# Fitting a minibinder to an anticodon-binding domain

How can a small helical protein cover a surface that mixes aromatic rings, aliphatic side chains and charges? It has to shield the greasy parts from water while leaving polar groups with partners or solvent. That is the problem posed by this site on the aminoacyl-tRNA synthetase class I anticodon-binding domain-containing protein from a Nitrospirota bacterium.

Target sequence: MIDKFSWKNVQASAAVFNPEKLLWLNAEYIKASPPVRVAQALVPLLEAAGLQDEVTTVSKDWLAQLVVLVKERAKTLVDMVDWVKPYFGQTVAFNNEAAEKFLTPAIAPVLSKLLARYEAFQAFSKEKWEESFKELVGEEGMKTGQLAQPVRVALTGRTASPGLFEVMEVLGRDRTLSRLRAGIERAYFGQA

Starting binder, 63 residues: MTEEEKKEARKEFREYLKALEEMTAEELREFIKEQAKKNKKIFFAYSLVFMDILEKLEKKEKQ

Computed backbone of the complex, before any changes:
């Protein structure tokens, strides 16, 4: 009885004692897995994290798309829950330090111009929305990061995210516009 | 990690997966239970790995 358990435990456990190697191998495994399979496995963890209502409002295909968006950043399924949280719902909670730094009165007029440009499109287009973004940056005489960071905070509540236009693609037109509006409101009225 | 270290790590991982696949589903459940007690970090990190292999073993044993 004891010998049965010890023989398999010894061999199976040897490869995983190095924390860096363990996380790296797991990240590779997740990246190599079909996104739909990863999304399926993520659902119970999302529910345990308090997103049980939100998970019912999205398709499995959308959740798989979200997995593809964040998979290069997450090293475990538990870690992935934190990376995907901002994408659920029409609104996002702003990290206070990020919002104080980036959603300022000075950027609010530029964000409003960006919103107006995006509202003129009938549908999201990654290429056209990126082009419009770059045109506005050039017209305002600013560096790309000076607009990209406020937009990232408006869309995700955070200063770190996947590529900005890939984020917009997952959110879709309506959520992107809604979150930009909330960011503009914070920039005008939410400074402490 | 160097490319050589990555190669070795992947080889070790494949051997680990093969060892898990050589268990019965019952044996793997016992192993997972032991990992949850002794090494919660491995248990939480490798949850997708364990789920995939357990499903594979259960499917095989039904055939």
């Amino acid at each position: 009885m004891i010998d049965k358990f010890s023989w398999k435990n010894v061999q199976a456990s040897a490869a995983v004692f190095n924390p860096e190697k363990l996380l790296w191998l797991n990240a590779e495994y997740i990246k190599a897995s079909p996104p739909v399979r990863v999304a399926q496995a993520l659902v119970p963890l999302l529910e345990a994290a308090g997103l049980q209502d939100e998970v019912t409002t999205v398709s499995k295909d959308w959740l798989a798309q979200l997995v593809v968006l964040v998979k290069e950043r997450a090293k475990t399924l538990v870690d992935m829950v934190d990376w995907v949280k901002p994408y659920f719902g029409q609104t996002v909670a702003f990290n206070n330090e990020a919002a104080e730094k980036f959603l300022t009165p000075a950027i609010a007029p530029v964000l409003s111009k960006l919103l107006a440009r995006y509202e003129a499109f009938q549908a999201f287009s990654k290429e056209k929305w990126e082009e419009s973004f770059k045109e506005l940056v050039g017209e305002e005489g600013m560096k790309t990061g000076q607009l990209a960071q406020p937009v990232r905070v408006a869309l995700t509540g955070r200063t770190a995210s996947p590529g900005l236009f890939e984020v917009m693609e997952v959110l879709g037109r309506d959520r992107t516009l809604s979150r930009l509006r909330a960011g503009i409101e914070r920039a005008y009225f939410g400074q402490a | 990690m160097t490319e050589e270290e990555k190669k070795e790590a992947r080889k070790e991982f494949r051997e680990y997966l093969k060892a898990l696949e050589e268990m019965t589903a019952e044996e793997l459940r016992e192993f997972i239970k032991e990992q949850a007690k002794k090494n919660k970090k491995i248990f939480f990190a490798y949850s997708l790995v364990f789920m995939d292999i357990l499903e594979k073993l259960e499917k095989k044993e039904k055939q």

Every structure and every effect on binding described here is computed rather than measured. Each step makes one edit to the best design so far and is compared with it.

## The edges of the helical face

Problem: The binder's Ser47, in helix 3, only grazes the target's Leu77. What does Ser47→Val do?

Solution: Predicted affinity is about the same, so serine stays. Valine does settle against Leu77, but this small nonpolar contact apparently adds little.

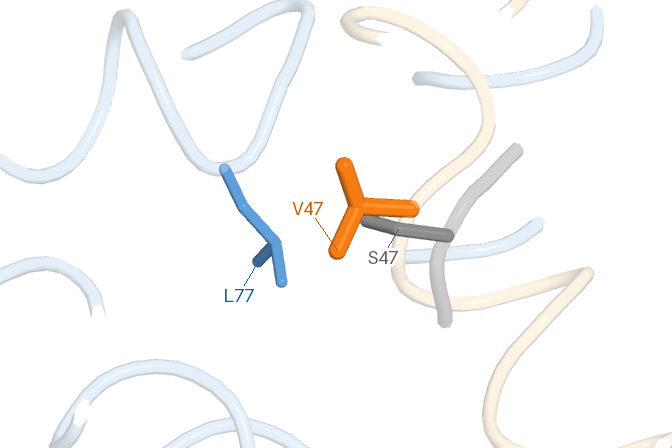
Ser47→Val beside the target's Leu77, with the old side chain gray, the new one orange and target residues blue, as in all close-ups. In every panel, a dashed line is a polar contact in that particular model; some don't hold up in repeat predictions, and the text doesn't count them.

Problem: In helix 1, the binder's Lys6 lies against the target's Trp24. How does Lys6→Leu compare?

Solution: It scores below the starting design and is dropped. Leucine still meets Trp24, but the binder's Met1 loses that ring, and its Tyr46 loses the target's Asn26. Lysine's long, charge-tipped chain may suit an exposed tryptophan better.

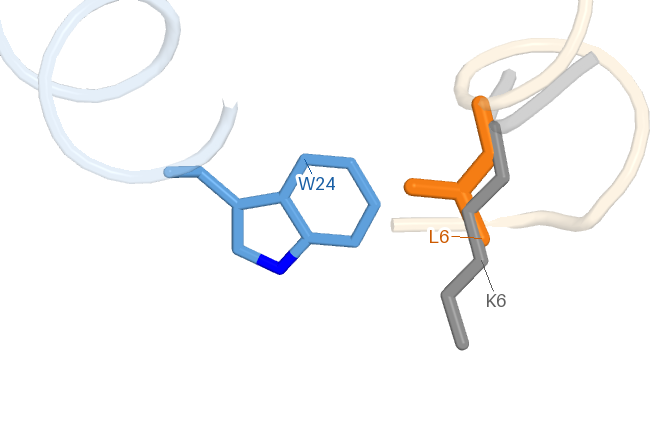
Lys6→Leu next to the target's Trp24.

Problem: The binder's Lys41, in helix 3, brushes the target's Pro19. Does Lys41→Thr matter?

Solution: The computed result hardly moves, and lysine remains. Threonine brushes the target's Leu22 instead, exchanging one marginal contact for another.

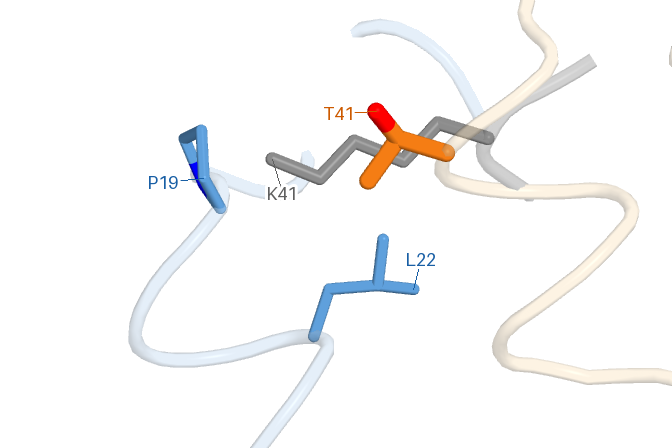
Lys41→Thr near the target's Pro19 and Leu22.

## The binder's loops

Problem: The binder's Asn39, in the loop before helix 3, has no lasting contact with the target. What follows from Asn39→Ile?

Solution: Predicted affinity is far lower, and the edit is discarded. Isoleucine finds no partner either, yet the binder moves: its Ala45 leaves the target's Leu22, and its Tyr46 leaves the target's Asn26, although helix 1 gains contacts. Asparagine may support a turn that a β-branched residue cannot easily adopt.

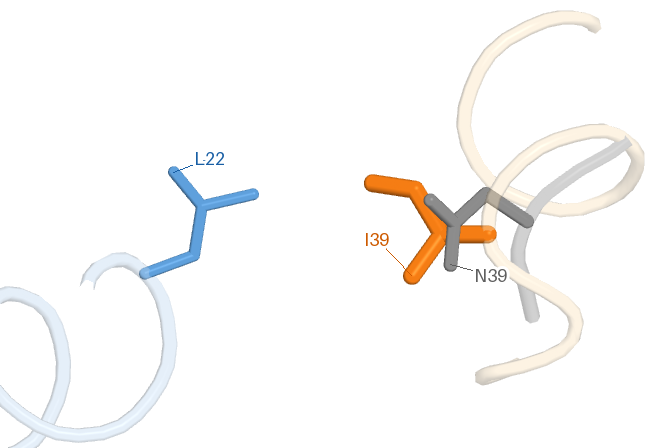
Asn39→Ile with the target's Leu22, the old binder laid onto the new pose.

Problem: The binder's Met23, in the loop after helix 1, also lacks a steady partner on the target. What about Met23→Leu?

Solution: This is a better predicted binder and becomes the best design so far. Leucine reaches the target's Ser6 and Val10, and the binder resettles, with helix 1 gaining the target's Ser13, Val16 and Phe17 while helix 3 gives up some contacts. The less flexible leucine may help hold the target's N-terminal stretch against the binder.

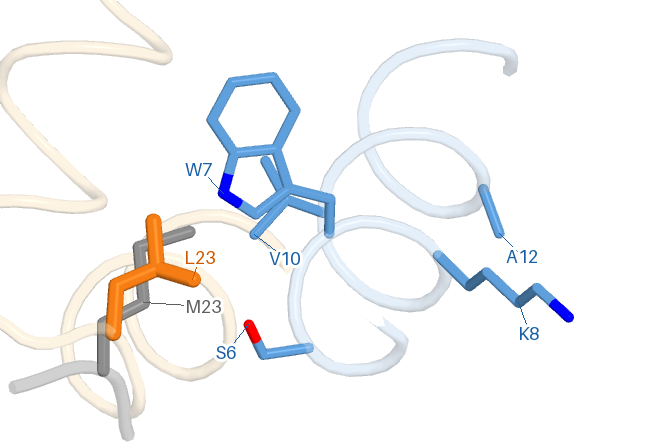
Met23→Leu among the target's Ser6, Trp7 and Val10.

## Helix 1 and the target's N-terminal stretch

Problem: With Leu23 in place, the binder's Tyr16 rests on the target's Ser13, Ala14 and Phe17. How does Tyr16→Lys fare?

Solution: It underperforms badly in silico, so tyrosine stays. Lysine keeps Ser13 and Phe17 and even hydrogen-bonds to the Ser13 backbone, but Ala14 is lost, as are neighbouring contacts with the target's Ser6, Val10 and Val16. The hydrogen bond probably cannot repay the loss of a broad ring and the cost of partly burying a charge.

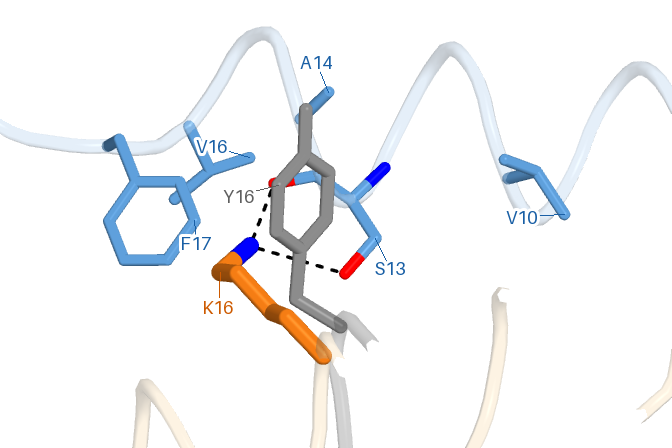
Tyr16→Lys facing the target's Ser13, Ala14 and Phe17.

Problem: One turn along, the binder's Ala19 touches the target's Val10. What happens with Ala19→Tyr?

Solution: The variant scores below the best design so far and is set aside. Tyrosine makes no stable contact, the binder's Leu20 loses Val10, and its Glu12 and Phe13 lose the target's Phe17. A small side chain seems to let the two surfaces approach closely here.

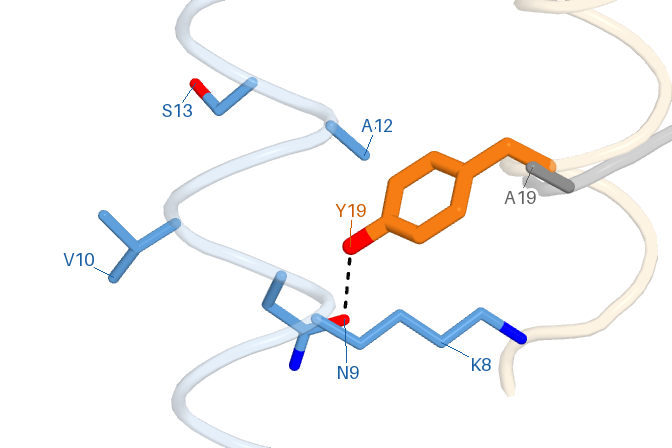
Ala19→Tyr near the target's Asn9, Val10 and Ser13.

Problem: Return to the binder's Tyr16, lying across the target's Ser13, Ala14 and Phe17. What is the effect of Tyr16→Val?

Solution: Predicted affinity is lower, and tyrosine is again retained. Valine touches Ser13 and Phe17 but misses Ala14, which the binder's Phe31 picks up, and the binder's Ala19 loses the target's Val10. Both replacements suggest that the ring's breadth matters, with an uncharged substitute costing less than a charged one.

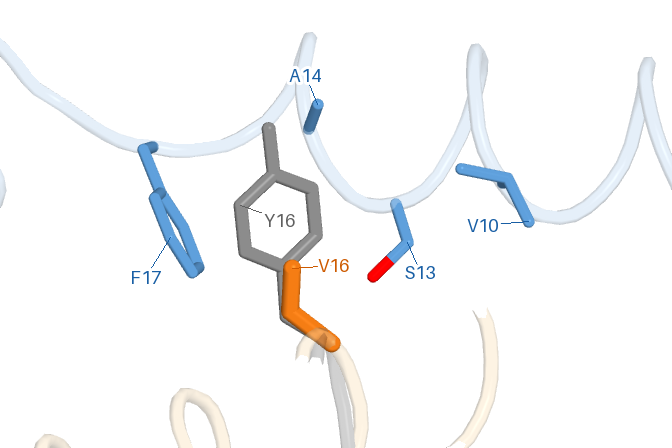
Tyr16→Val beside the target's Val10, Ser13, Ala14 and Phe17.

## Around the target's Tyr29 and Arg37

Problem: Late in helix 3, the binder's Glu55 forms a salt bridge with the target's Arg37. What does Glu55→Asp change?

Solution: The designs score about level, and glutamate is kept. Aspartate makes the same bridge, presumably because the flexible arginine can accommodate either length.

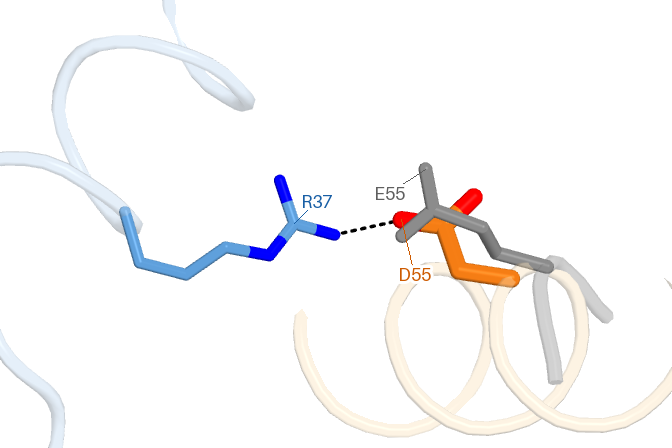
Glu55→Asp opposite the target's Arg37.

Problem: The binder's Phe13, in helix 1, nestles among the target's Phe17, Leu25 and Tyr29. How does Phe13→Tyr perform?

Solution: It is a poorer predicted binder and is not adopted. Tyrosine has the same partners, so the contacts do not explain the drop. Its hydroxyl may be costly to bury in these largely nonpolar surroundings.

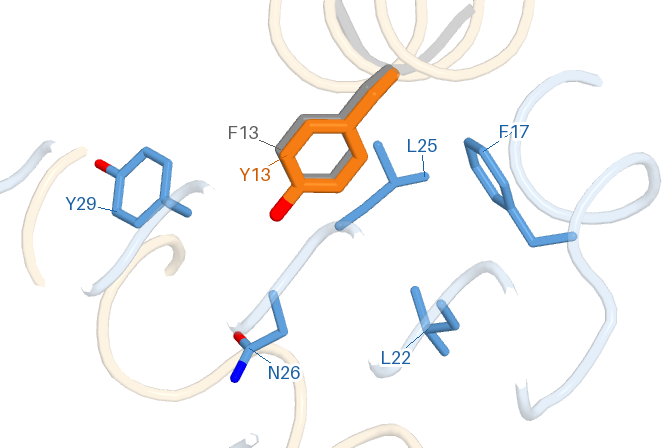
Phe13→Tyr among the target's Phe17, Leu25 and Tyr29.

Problem: In helix 3, the binder's Leu48 sits against the target's Tyr29, Ile30 and Arg37. What comes of Leu48→Phe?

Solution: Predicted affinity is much lower, so leucine stays. The ring keeps Tyr29 and Arg37 and adds the target's Ser33, Val38, Ala41 and Leu77, but gives up Ile30. Touching more residues need not mean fitting better, and the ring may be too bulky to seat properly.

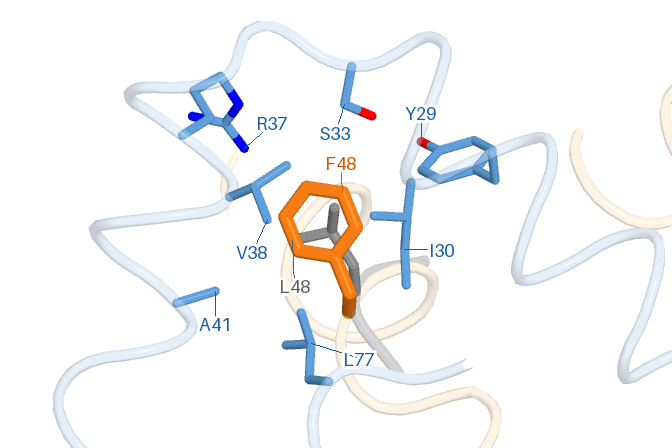
Leu48→Phe with the target's Tyr29, Ile30, Arg37 and Leu77.

## Helix 2

Problem: The binder's Phe31 leans on the target's Val10. What results from Phe31→Arg?

Solution: It underperforms in silico and is dropped. Arginine hydrogen-bonds to the backbone of the target's Ser13 instead, the binder shifts, and its Tyr16 loses the target's Ser13 and Ala14. The phenyl ring probably supports a nonpolar cluster that a charged chain disturbs.

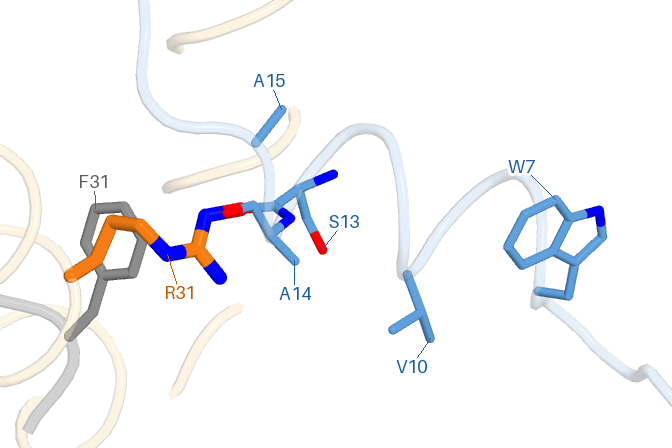
Phe31→Arg near the target's Val10, Ser13 and Ala14.

## The two sides of the target's Tyr29

Problem: The binder's Leu48 still meets the target's Tyr29, Ile30 and Arg37. What does an isomer do, in Leu48→Ile?

Solution: It scores far below the best design so far, and leucine remains. Isoleucine keeps Tyr29 and Arg37 and reaches the target's Val38, Ala41 and Leu77, but like phenylalanine it misses Ile30. Size cannot explain both results, so leucine's particular shape, which reaches Ile30, is the likelier requirement.

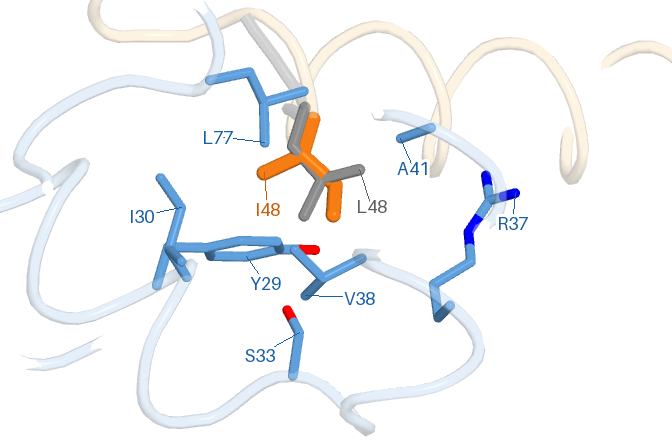
Leu48→Ile with the target's Tyr29, Ile30, Val38 and Ala41.

Problem: Consider again the binder's Phe13, against the target's Phe17, Leu25 and Tyr29. Where does Phe13→Asn lead?

Solution: This is a much poorer predicted binder, so phenylalanine stays. Asparagine retains only Leu25, and the binder's Asp52 no longer lies against Tyr29. Both substitutes bring polarity to this spot, but asparagine also removes the ring, which plausibly explains its larger penalty.

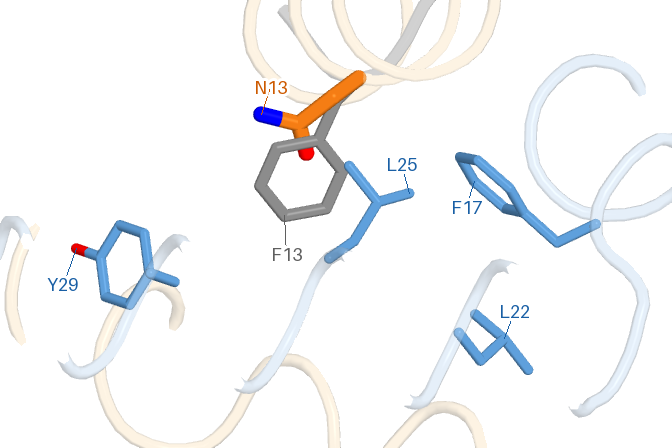
Phe13→Asn amid the target's Phe17, Leu25 and Tyr29.

## Helix 3 and its surroundings

Problem: The binder's Ser47 now makes only a glancing contact with the target's Asn26. What does Ser47→Gln bring?

Solution: It outperforms the best design so far in silico and takes its place, with Leu23 carried along. Glutamine just skims the target's Leu45, Leu77 and Val78. Elsewhere the binder's Tyr16, Leu23 and Ala45 gain the target's Val10, Trp7 and Leu22 respectively, while its Glu12 and Phe13 lose the target's Phe17. Such light local contact explains little. Glutamine may favor the helix or adjust its seating in a way that valine, tried on the starting design, does not.

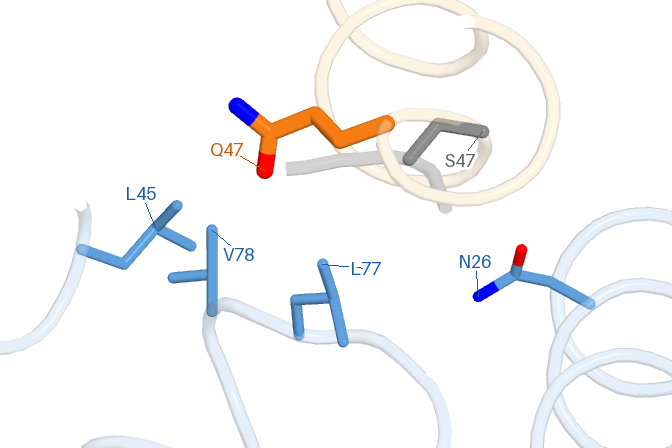
Ser47→Gln near the target's Asn26, Leu45, Leu77 and Val78.

Problem: The binder's Gln35, in helix 2, has no persistent contact with the target. Does Gln35→Arg make a difference?

Solution: Predicted affinity is lower, and glutamine is retained. Arginine does not engage the target either, but the binder's Leu23 and Glu30 lose the target's Trp7, and its Ala9 loses the target's Trp24. The effect appears indirect, and its cause is unclear.

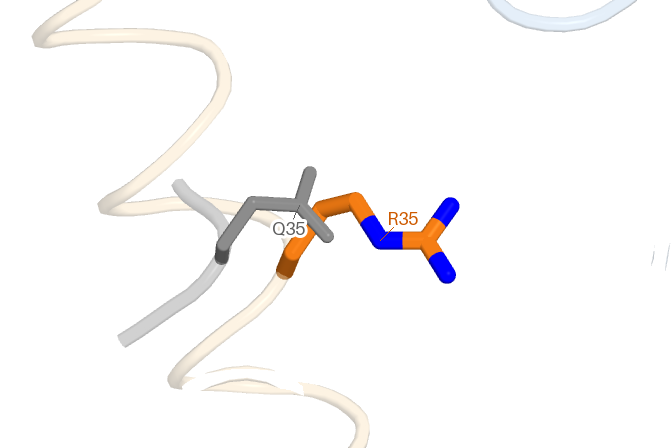
Gln35→Arg, with no target residue close enough to be drawn.

Problem: The binder's Tyr46, in helix 3, spans the target's Phe17, Leu22 and Asn26. How does Tyr46→Val compare?

Solution: It scores below the best design so far and is not kept. Valine holds only Leu22. The binder's Glu12 and Phe13 regain Phe17, but that apparently cannot replace the reach of the tyrosine ring.

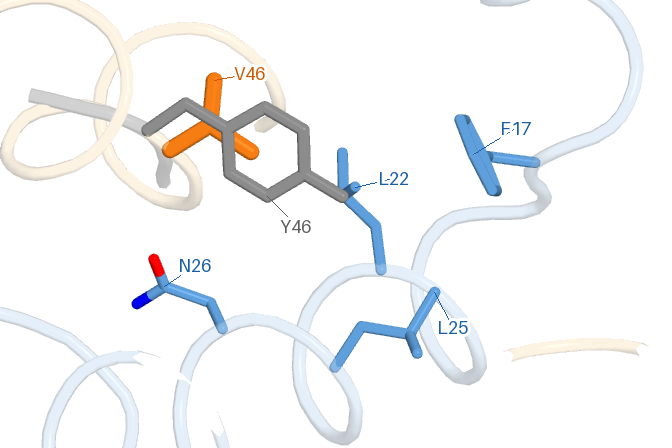
Tyr46→Val beside the target's Phe17, Leu22 and Asn26.

## What the target asks of a binder

The best design overall carries Met23→Leu + Ser47→Gln. It is a far better predicted binder than the start, and its interface is modelled with confidence.

Final sequence: MTEEEKKEARKEFREYLKALEELTAEELREFIKEQAKKNKKIFFAYQLVFMDILEKLEKKEKQ

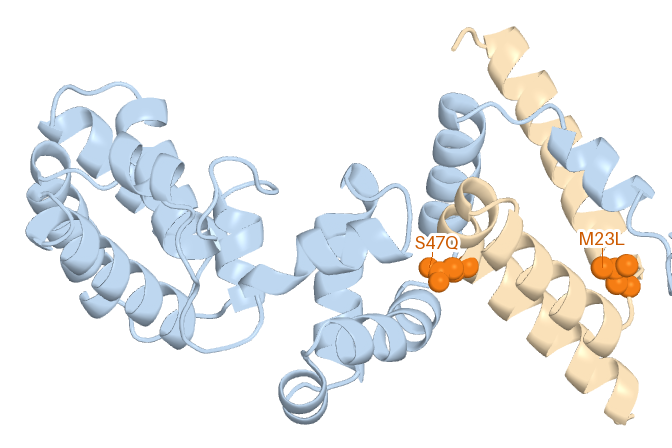
The final complex, with the target pale blue, the binder pale orange and the side chains that differ from the start as orange spheres.

The predictions favor a core of closely fitted side chains. The binder's Phe13 supplies a ring without a hydroxyl against the target's Leu25 and Tyr29, and its Leu48 supplies the shape that reaches the target's Ile30. Broad rings at binder positions 16 and 46 cover the target's Phe17 and its neighbours. Toward the target's Trp7 and Val10, the preference is for a small residue at binder position 19, leucine at 23 and phenylalanine at 31.

At the rim, the predictions favor lysine at binder position 6 and glutamine at 47, and accept either acid at 55 opposite the target's Arg37. The binder's Arg10, Glu12 and Asp52 form salt bridges with the target's Glu28, Lys21 and Arg37 respectively, though these are untested by edits.

The predictions argue against shrinking the interface rings, trading them for charged side chains, adding bulk at binder position 19 or reshaping position 48. They also discourage treating the binder's Asn39 and Gln35 as freely replaceable, since a residue can matter without touching the target.